Target, the glutaredoxin domain of mitochondrial monothiol glutaredoxin-S4 from rice (Oryza sativa subsp. japonica): DDIVSQDIKENPVLIYMKGYPDAPRCGFSALAVRVLKQYDVPISARDILGDLKLKESVKAHTNWPTFPQIFIKGEFVGGSDIILDMHQKGQLKDVLGDIAQKR

Starting antibody Fv (heavy chain H: and light chain L:, each numbered sequentially, with target residues unprefixed): VH: QVQLVQSGAEVKKPGASVKVSCKASGYIGRFGAINWVRQATGQGLEWMGWMRLRVGTTGYAQKFQGRVTMTRNTSISTAYMELSSLRSEDTAVYYCARGIGAFSSGSLKEGGVWGQGTTVTVSS VL: QSVLTQPPSVSAAPGQKVTISCSGSSSNIGLFHVYWYQQLPGTAPKLLIYSNNKRPSGIPDRFSGSKSGTSATLGITGLQTGDEADYYCGTNDLSLRWGAVFGGGTKLTVL

The two are predicted to dock like this:
């Protein structure tokens, strides 16, 4: 819980996922990365495969059992379906716009 | 401490629409969600959908797809639920609530928050 | 039909214990945390138990929750007349994605 709280505080766009952004290990994780990459923002990622402590800490923090889990500006946003929907409705652009300027 | 204050009771005719407001006082978070739940007299709780107050993202229950629209006015921290094509079976108390289901972790130690309820009566 | 099944009513005498069951499936209770709500007559529901067995601040420890497999249980000990209320279990379901599902409710009578 403390590990996740510090991680999300320090990383404005953070995804806990299966695999890595350049080598995702599931279709949902791949979709989430693909959506986030539409924006010119730095993306921090954590592979939860093979890290049981991290996986369980994230699940306890969000009270949600599935991955990926995306955090923006320190708050849990959802999984790939949520950010795809936000992207399609232009809502993700508004949330990420000021972060993109810091590249 | 978050509080949710809802608009007053409504009487509507079949075929009309109703729009219920829910003003949030206190911090609800950038991605905090307001859920809408209704309860007909003597009946159980029925989840209608959620909306993120600040962002506007929504998720509607299948039963209400096409009839429900959730909107907000961020400058006054107010969520709205509009239900169209009203029928007599839509007569119920409509609640807004925080801390139901998803998007509620970290906020529930201090308890969930429910509005006081808005009675909507649909009669001819 | 409710997705989650609760008995329609339960009763017990003051001072006694009662349990209220909530039966679901592998797509809901089997995967997600269970919540319990108390609804006193004429009032909005109030969160009683979250994350299967945790109490919010201000909820006395005579209220308890547990979960096993696809079922959950609310326990109430030291029954008081003020505990007469409707009790609902709630959780998430895979088919609802991020939405909530409730049991049909259980009316508790304290005789």
């Amino acid at each position: 819980d403390d590990i996740v709280s510090q991680d999300i505080k320090e990383n404005p766009v953070l995804i806990y996922m299966k695999g890595y952004p350049d080598a995702p290990r599931c279709g949902f994780s791949a979709l989430a990365v693909r959506v986030l990459k539409q924006y010119d923002v730095p993306i921090s990622a954590r592979d939860i495969l093979g890290d049981l402590k991290l996986k369980e800490s994230v699940k306890a923090h969000t009270n949600w059992p599935t991955f990926p889990q995306i955090f923006i500006k320190g708050e849990f946003v959802g999984g790939s379906d949520i950010i795809l929907d936000m992207h399609q409705k232009g809502q993700l652009k508004d949330v990420l716009g000021d972060i993109a300027q810091k590249r | 401490q978050v509080q949710l204050v809802q608009s007053g009771a409504e009487v509507k005719k079949p075929g009309a629409s109703v729009k219920v407001s829910c003003k949030a006082s206190g911090y609800i978070g950038r991605f905090g969600a307001i859920n809408w739940v209704r309860q007909a007299t003597g009946q159980g709780l029925e989840w209608m959908g959620w909306m993120r107050l600040r962002v506007g993202t929504t998720g509607y229950a299948q039963k209400f797809q096409g009839r429900v629209t959730m909107t907000r006015n961020t400058s006054i921290s107010t969520a709205y639920m509009e239900l169209s094509s009203l029928r007599s079976e839509d007569t119920a108390v409509y609640y807004c609530a925080r801390g139901i289901g998803a998007f509620s972790s970290g906020s529930l130690k201090e308890g969930g928050v429910w509005g006081q309820g808005t009675t909507v009566t649909v009669s001819s | 039909q409710s997705v989650l099944t609760q008995p329609p009513s339960v009763s017990a005498a003051p001072g006694q214990k009662v349990t209220i069951s909530c039966s679901g499936s592998s797509s809901n209770i089997g995967l997600f945390h269970v919540y319990w709500y108390q609804q006193l007559p004429g009032t909005a529901p109030k969160l009683l138990i979250y994350s299967n067995n945790k109490r919010p601040s201000g909820i006395p420890d005579r209220f308890s929750g547990s979960k096993s497999g696809t079922s959950a249980t609310l326990g109430i000990t030291g029954l008081q007349t003020g505990d007469e209320a409707d009790y609902y279990c709630g959780t998430n379901d895979l088919s609802l994605r991020w939405g909530a599902v409730f049991g049909g409710g259980t009316k508790l009578t304290v005789l």

Every structure and binding effect here comes from computation, and none from measurement.

## Trial 1: CDR-H1 and CDR-H2

H:Y27 hydrogen-bonds to target strand residue E75, while H:G56 only grazes Q91. Is this binder improved by H:Y27V + H:G56H?

Prediction: It appears not; binding worsens, and the starting design remains the incumbent. Neither new residue holds a steady contact. The binder shifts, H:R30 loses its backbone hydrogen bond to E75, and H:F31 leaves I72. Valine cannot replace tyrosine's hydroxyl, a plausible cause, although the histidine may contribute too.

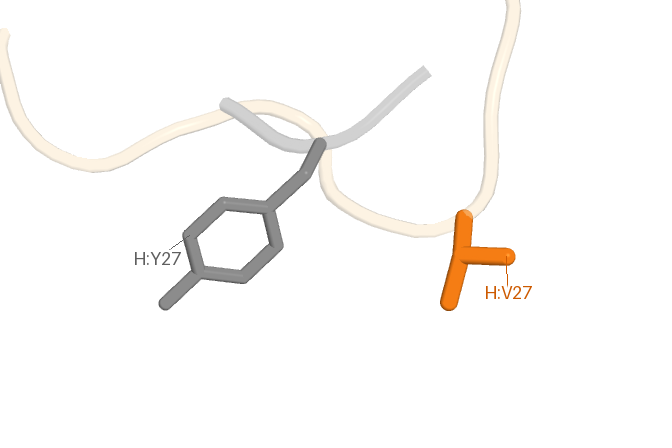
H:Y27V with the old binder overlaid on the new pose, old side chain gray and new orange; target residues, blue in close-ups, are too distant to appear here. Here and below, any dashes link polar atoms that lie close in one sampled model; some don't hold up in repeat predictions, and the text doesn't count them.

## Trial 2: CDR-H3

H:F103 rests against the target's F76 and I82. Is the effect of H:F103I on affinity positive, negative, or null?

Prediction: Strongly negative, so the incumbent stays. No reliable bound arrangement emerges. Isoleucine is also hydrophobic, which suggests that this patch between strand and helix needs the reach or flat face of a ring as well.

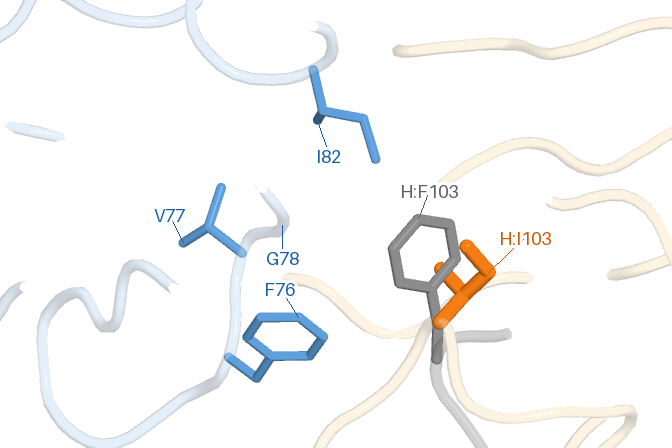
H:F103I beside target F76, V77, G78 and I82.

## Trial 3: CDR-L3

L:R97 forms a salt bridge with D81 on a target helix. What verdict would you give L:R97Y for binding the target?

Prediction: Unfavourable; binding goes down sharply, and arginine is retained. The variant cannot be placed on the target with confidence. Losing a positive charge near D81 may matter, or the rigid ring may fit poorly where a flexible side chain sits.

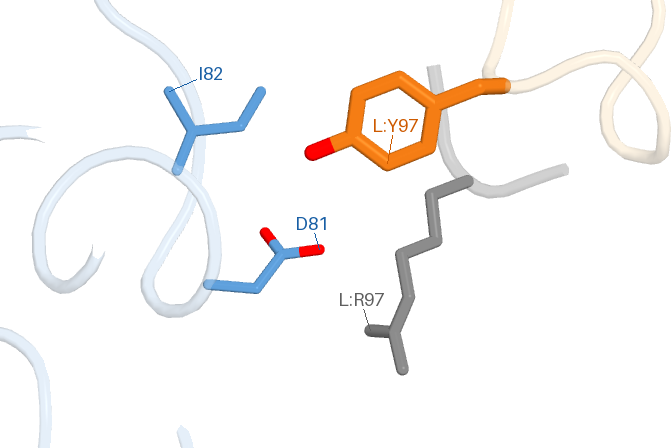
L:R97Y with target D81 and I82.

## Trial 4: CDR-L1 and CDR-L2

L:H33 lies against target loop residue N63 and hydrogen-bonds to it, while L:S51 just brushes it. Might the L:H33Q + L:S51N variant be expected to bind the target more poorly?

Prediction: Yes, much poorer binding is expected, and both mutations are dropped. The modelled complex is too uncertain to interpret. Both new amides can form hydrogen bonds, so geometry around N63 is a likelier problem than polarity, but neither mutation can be singled out.

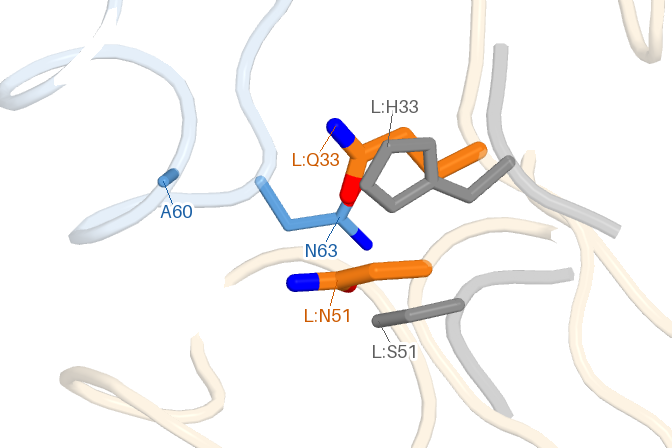
L:H33Q + L:S51N near target A60 and N63.

## Trial 5: CDR-H1 and CDR-H3

H:R30 leans on the target's similarly charged K73 and makes a backbone hydrogen bond to E75. H:S105 touches T62 and N63 and hydrogen-bonds to the T62 backbone. Is this binder improved by H:R30T + H:S105E?

Prediction: It appears not; binding probably worsens, and the incumbent stands. H:T30 keeps only the backbone bond, while H:E105 keeps its packing without the hydrogen bond. Other contacts rearrange, with H:W50 leaving I82. These losses may outweigh any relief from charge repulsion.

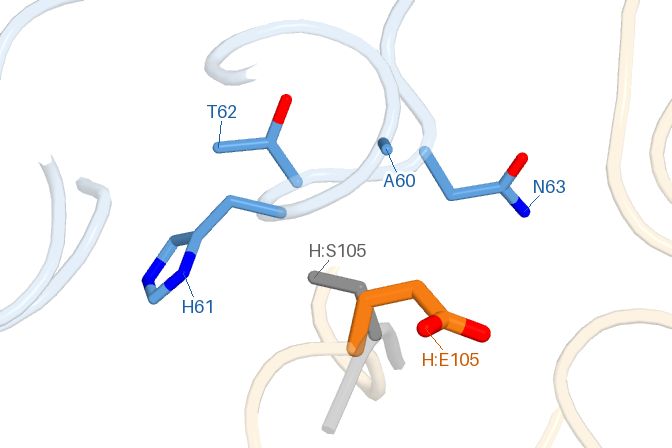
H:S105E alongside target A60, H61, T62 and N63.

## Trial 6: CDR-L3

L:R97 pairs with target D81. Its neighbour L:W98 hydrogen-bonds to D81 and spreads across W64, F76, G78, G79, D81 and I82. Is the effect of L:R97P + L:W98F on affinity positive, negative, or null?

Prediction: Negative by a wide margin, and the pair is discarded. No dependable binding mode is found. Proline removes the charge and constrains the loop, while phenylalanine is smaller than tryptophan and lacks its ring NH donor. Either change could be responsible.

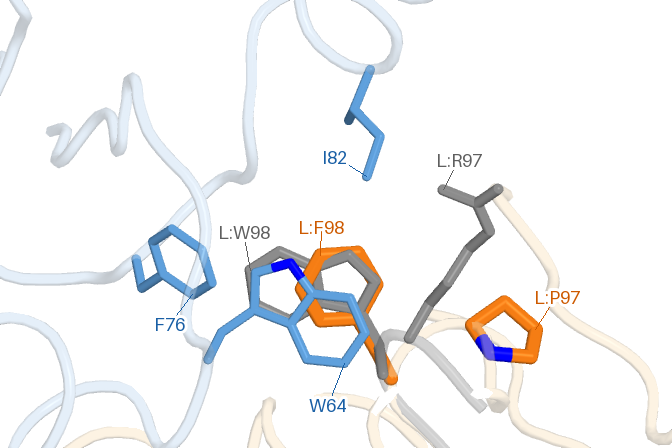
L:R97P + L:W98F with target W64, F76 and I82, the old binder overlaid on the new pose.

## Trial 7: CDR-H2 and CDR-H3

H:T57 hydrogen-bonds to target helix residue Q91, whereas H:E110 has no lasting contact with the target. What verdict would you give H:T57N + H:E110R for binding?

Prediction: Favourable; binding goes up, and this variant becomes the incumbent. H:N57 settles against M86 instead of bonding to Q91, and H:R110 likewise finds no steady partner. A better fit at M86 or an indirect effect of the charge reversal could help, but the contacts do not settle which.

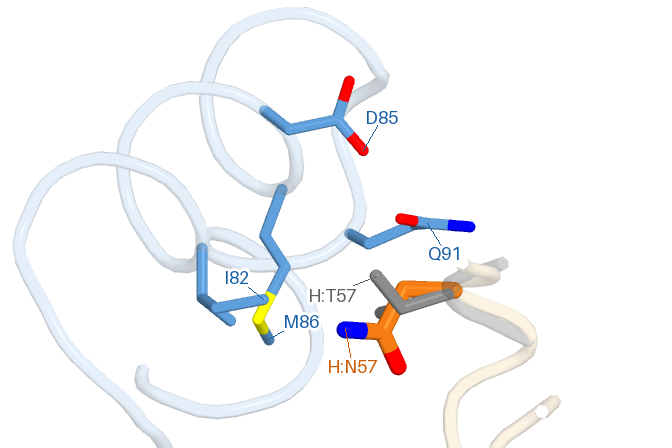
H:T57N among target I82, D85, M86 and Q91.

## Trial 8: CDR-H2

H:W50 contacts the target's I82. H:R52 lies against V77 and hydrogen-bonds to the backbone of F76 and V77. Might H:W50V + H:R52Y be expected to weaken binding?

Prediction: Yes, far weaker binding is expected, so the incumbent holds. The binder's placement becomes uncertain. Valine has much less surface to offer I82, and tyrosine cannot reproduce arginine's array of donors along the strand. Either loss, or both, could explain the result.

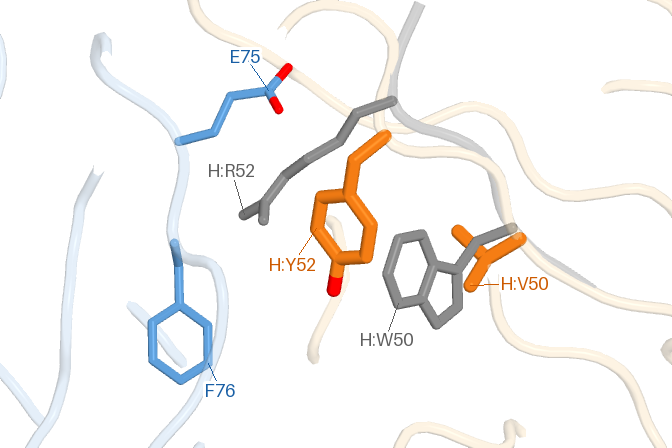
H:W50V + H:R52Y with target E75 and F76, the old binder superimposed on the new pose.

## Trial 9: CDR-H2 and CDR-L3

H:N57 touches target M86, while L:W98 covers the broad patch that includes W64, F76, D81 and I82. Is this binder improved by H:N57T + L:W98R?

Prediction: It appears not; binding worsens greatly, and neither mutation is kept. The binder shifts and the restored H:T57 touches Q91. L:R98 gains a salt bridge with D81 but packs against only W64 and D81. A charge pair seems a poor substitute for tryptophan's broad coverage, though the reversion may also cost something.

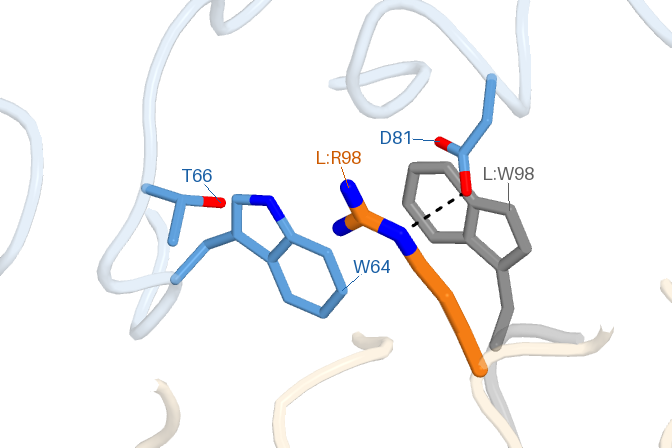
L:W98R with target W64, T66 and D81, the old binder overlaid on the new pose.

## Trial 10: CDR-L1

L:Y35 hydrogen-bonds to the target's N63. Is the effect of L:Y35Q on affinity positive, negative, or null?

Prediction: Essentially null, and the incumbent keeps its tyrosine. L:Q35 makes no persistent contact, and L:L94 replaces L:N92 against W64. The tyrosine's hydrogen bond appears dispensable, perhaps because L:H33 also engages N63.

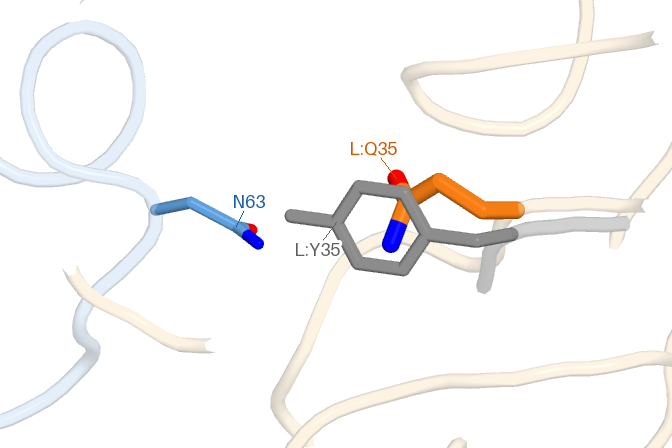
L:Y35Q and target N63.

## Trial 11: CDR-L3

L:N92 sits against target loop residue W64. What verdict would you give L:N92W for binding the target?

Prediction: Unfavourable; binding drops steeply, and asparagine stays. No trustworthy model of the complex results. W64 is already flanked by L:F32, L:W98 and H:A102, so another large ring may overcrowd the site.

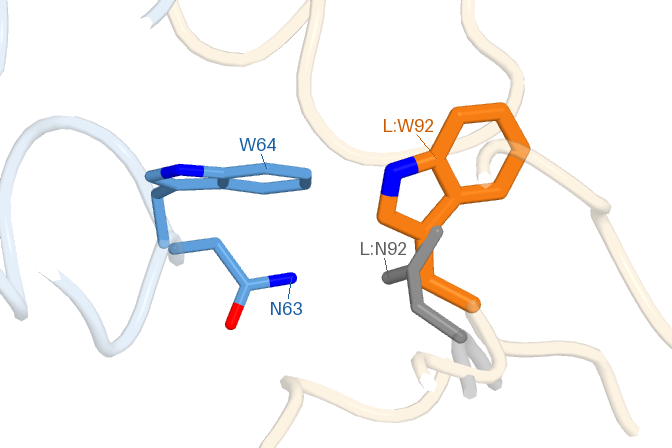
L:N92W next to target N63 and W64.

## Trial 12: CDR-H1

In the incumbent, H:R30 lies against target K73 despite their like charges and hydrogen-bonds to its backbone. It also makes a salt bridge and a backbone hydrogen bond with E75. Might the H:R30D variant be expected to bind more poorly?

Prediction: No; binding should be similar, and the incumbent is unchanged. H:D30 forms a salt bridge with K73 and keeps the backbone bond to E75, but now sits near that residue's negative charge. Elsewhere, L:R97 regains its salt bridge with D81. With opposite target charges so close together, reversing the binder's charge probably trades one attraction and repulsion for another.

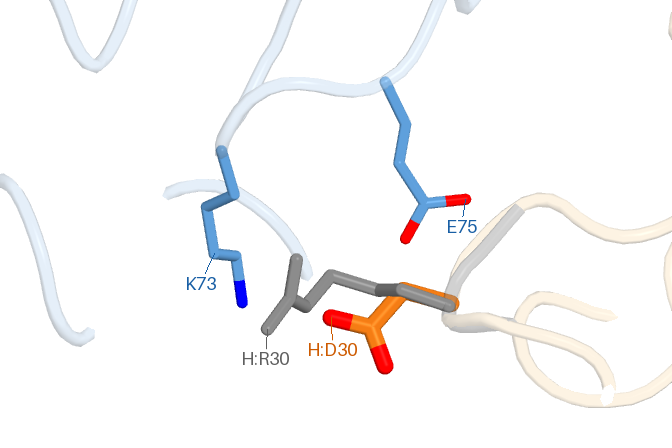
H:R30D with target K73 and E75.

## Trial 13: CDR-H1

H:R30 still faces both target charges, attracted by E75 and repelled by the K73 it rests on. Is this binder improved by H:R30L?

Prediction: It appears so, and the mutation joins the incumbent. H:L30 preserves the packing against K73 and the backbone bond to E75, with no salt bridge. Leucine probably suits the hydrocarbon stem of the lysine while repelling neither neighbour. That fits the earlier variants: aspartate merely moves the repulsion, and threonine, tried with another mutation, loses the packing.

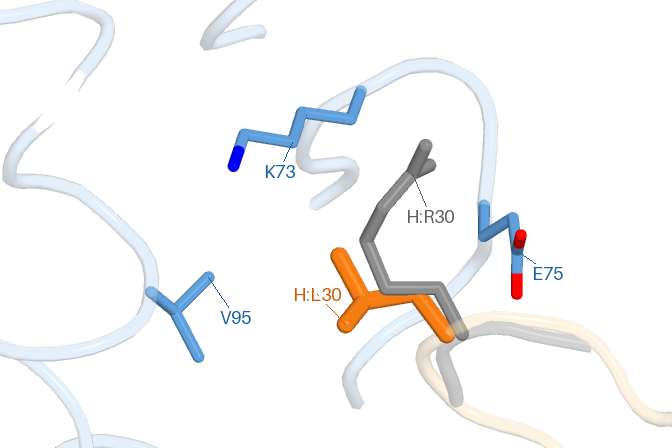
H:R30L with target K73, E75 and V95.

## Trial 14: CDR-L1

L:H33 presses against target N63, making backbone and side-chain hydrogen bonds to it. Is the effect of L:H33N on affinity positive, negative, or null?

Prediction: Slightly positive, and the mutation is carried forward. L:N33 retains a hydrogen bond to N63 but gives up the other interactions, so the contacts alone do not explain the gain. A compact amide may fit more comfortably here. The longer glutamine of trial 4 came with L:S51N and offers no clean comparison.

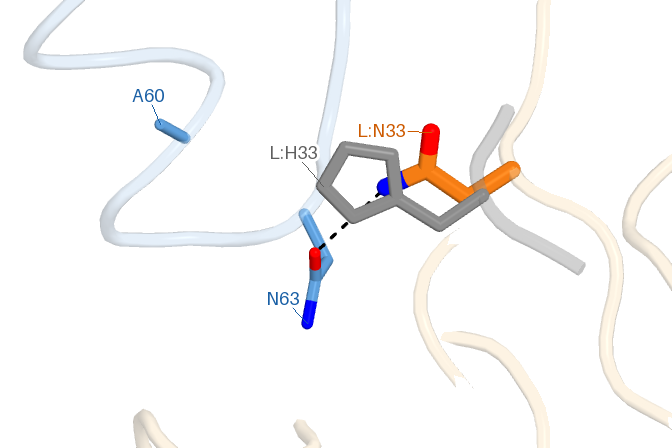
L:H33N near target A60 and N63.

## Trial 15: CDR-H2 and CDR-H3

H:G56 scarcely reaches the target's Q91, and H:G106 has no consistent partner. What verdict would you give H:G56Q + H:G106T for binding the target?

Prediction: Unfavourable; binding falls a long way, and the incumbent remains. H:Q56 makes backbone hydrogen bonds to K89 and Q91, and H:T106 touches target H61. However, H:W50 leaves I82, H:N57 trades M86 for D85, and H:A102 leaves W64. One or both glycines may permit loop shapes that support the established packing, which the added contacts apparently cannot replace.

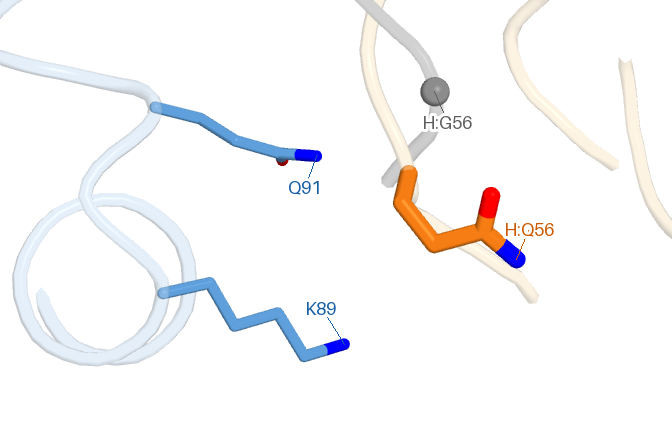
H:G56Q beside target K89 and Q91.

## Which design comes out best?

The best design carries H:R30L + H:T57N + H:E110R + L:H33N and is predicted to bind far better than the starting antibody.

Its sequence: VH: QVQLVQSGAEVKKPGASVKVSCKASGYIGLFGAINWVRQATGQGLEWMGWMRLRVGNTGYAQKFQGRVTMTRNTSISTAYMELSSLRSEDTAVYYCARGIGAFSSGSLKRGGVWGQGTTVTVSS VL: QSVLTQPPSVSAAPGQKVTISCSGSSSNIGLFNVYWYQQLPGTAPKLLIYSNNKRPSGIPDRFSGSKSGTSATLGITGLQTGDEADYYCGTNDLSLRWGAVFGGGTKLTVL

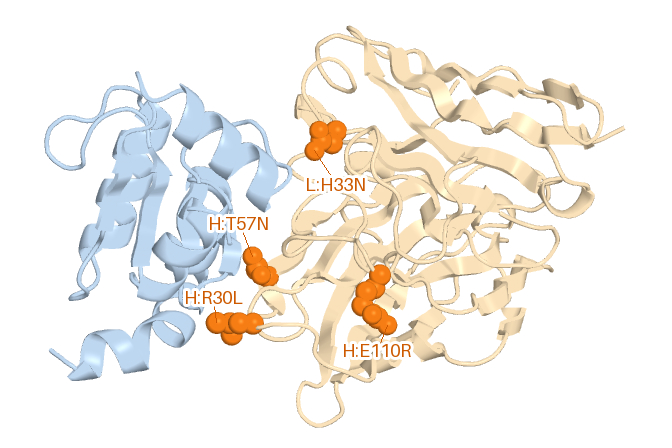
The whole final complex, target pale blue and binder pale orange, with side chains that differ from the start as orange spheres.

## What does this target want from a binder?

The predictions favour broad aromatic coverage of the target's W64, F76 and I82, supplied between them by L:W98, H:F103 and H:W50, though only H:F103 is tested alone. Along the target strand, the model has H:R52 donating hydrogen bonds to the F76 and V77 backbone, H:Y27 bonding to E75, and H:F31 covering I72, V77 and V95.

Around this core, they favour an uncharged, hydrophobic H:L30 beside K73 and E75 and, slightly, a small polar L:N33 at N63, where L:Y35 can give way to glutamine. H:N57 and H:R110 are supported only as a pair. Arginine is preferred to tyrosine at L:97, even though its salt bridge is absent from the final model.

The predictions argue against shrinking the core aromatics or putting a large ring at L:92, and suggest caution in replacing H:G56 or H:G106. Above all, they favour preserving the existing packing over adding salt bridges or hydrogen bonds at its expense.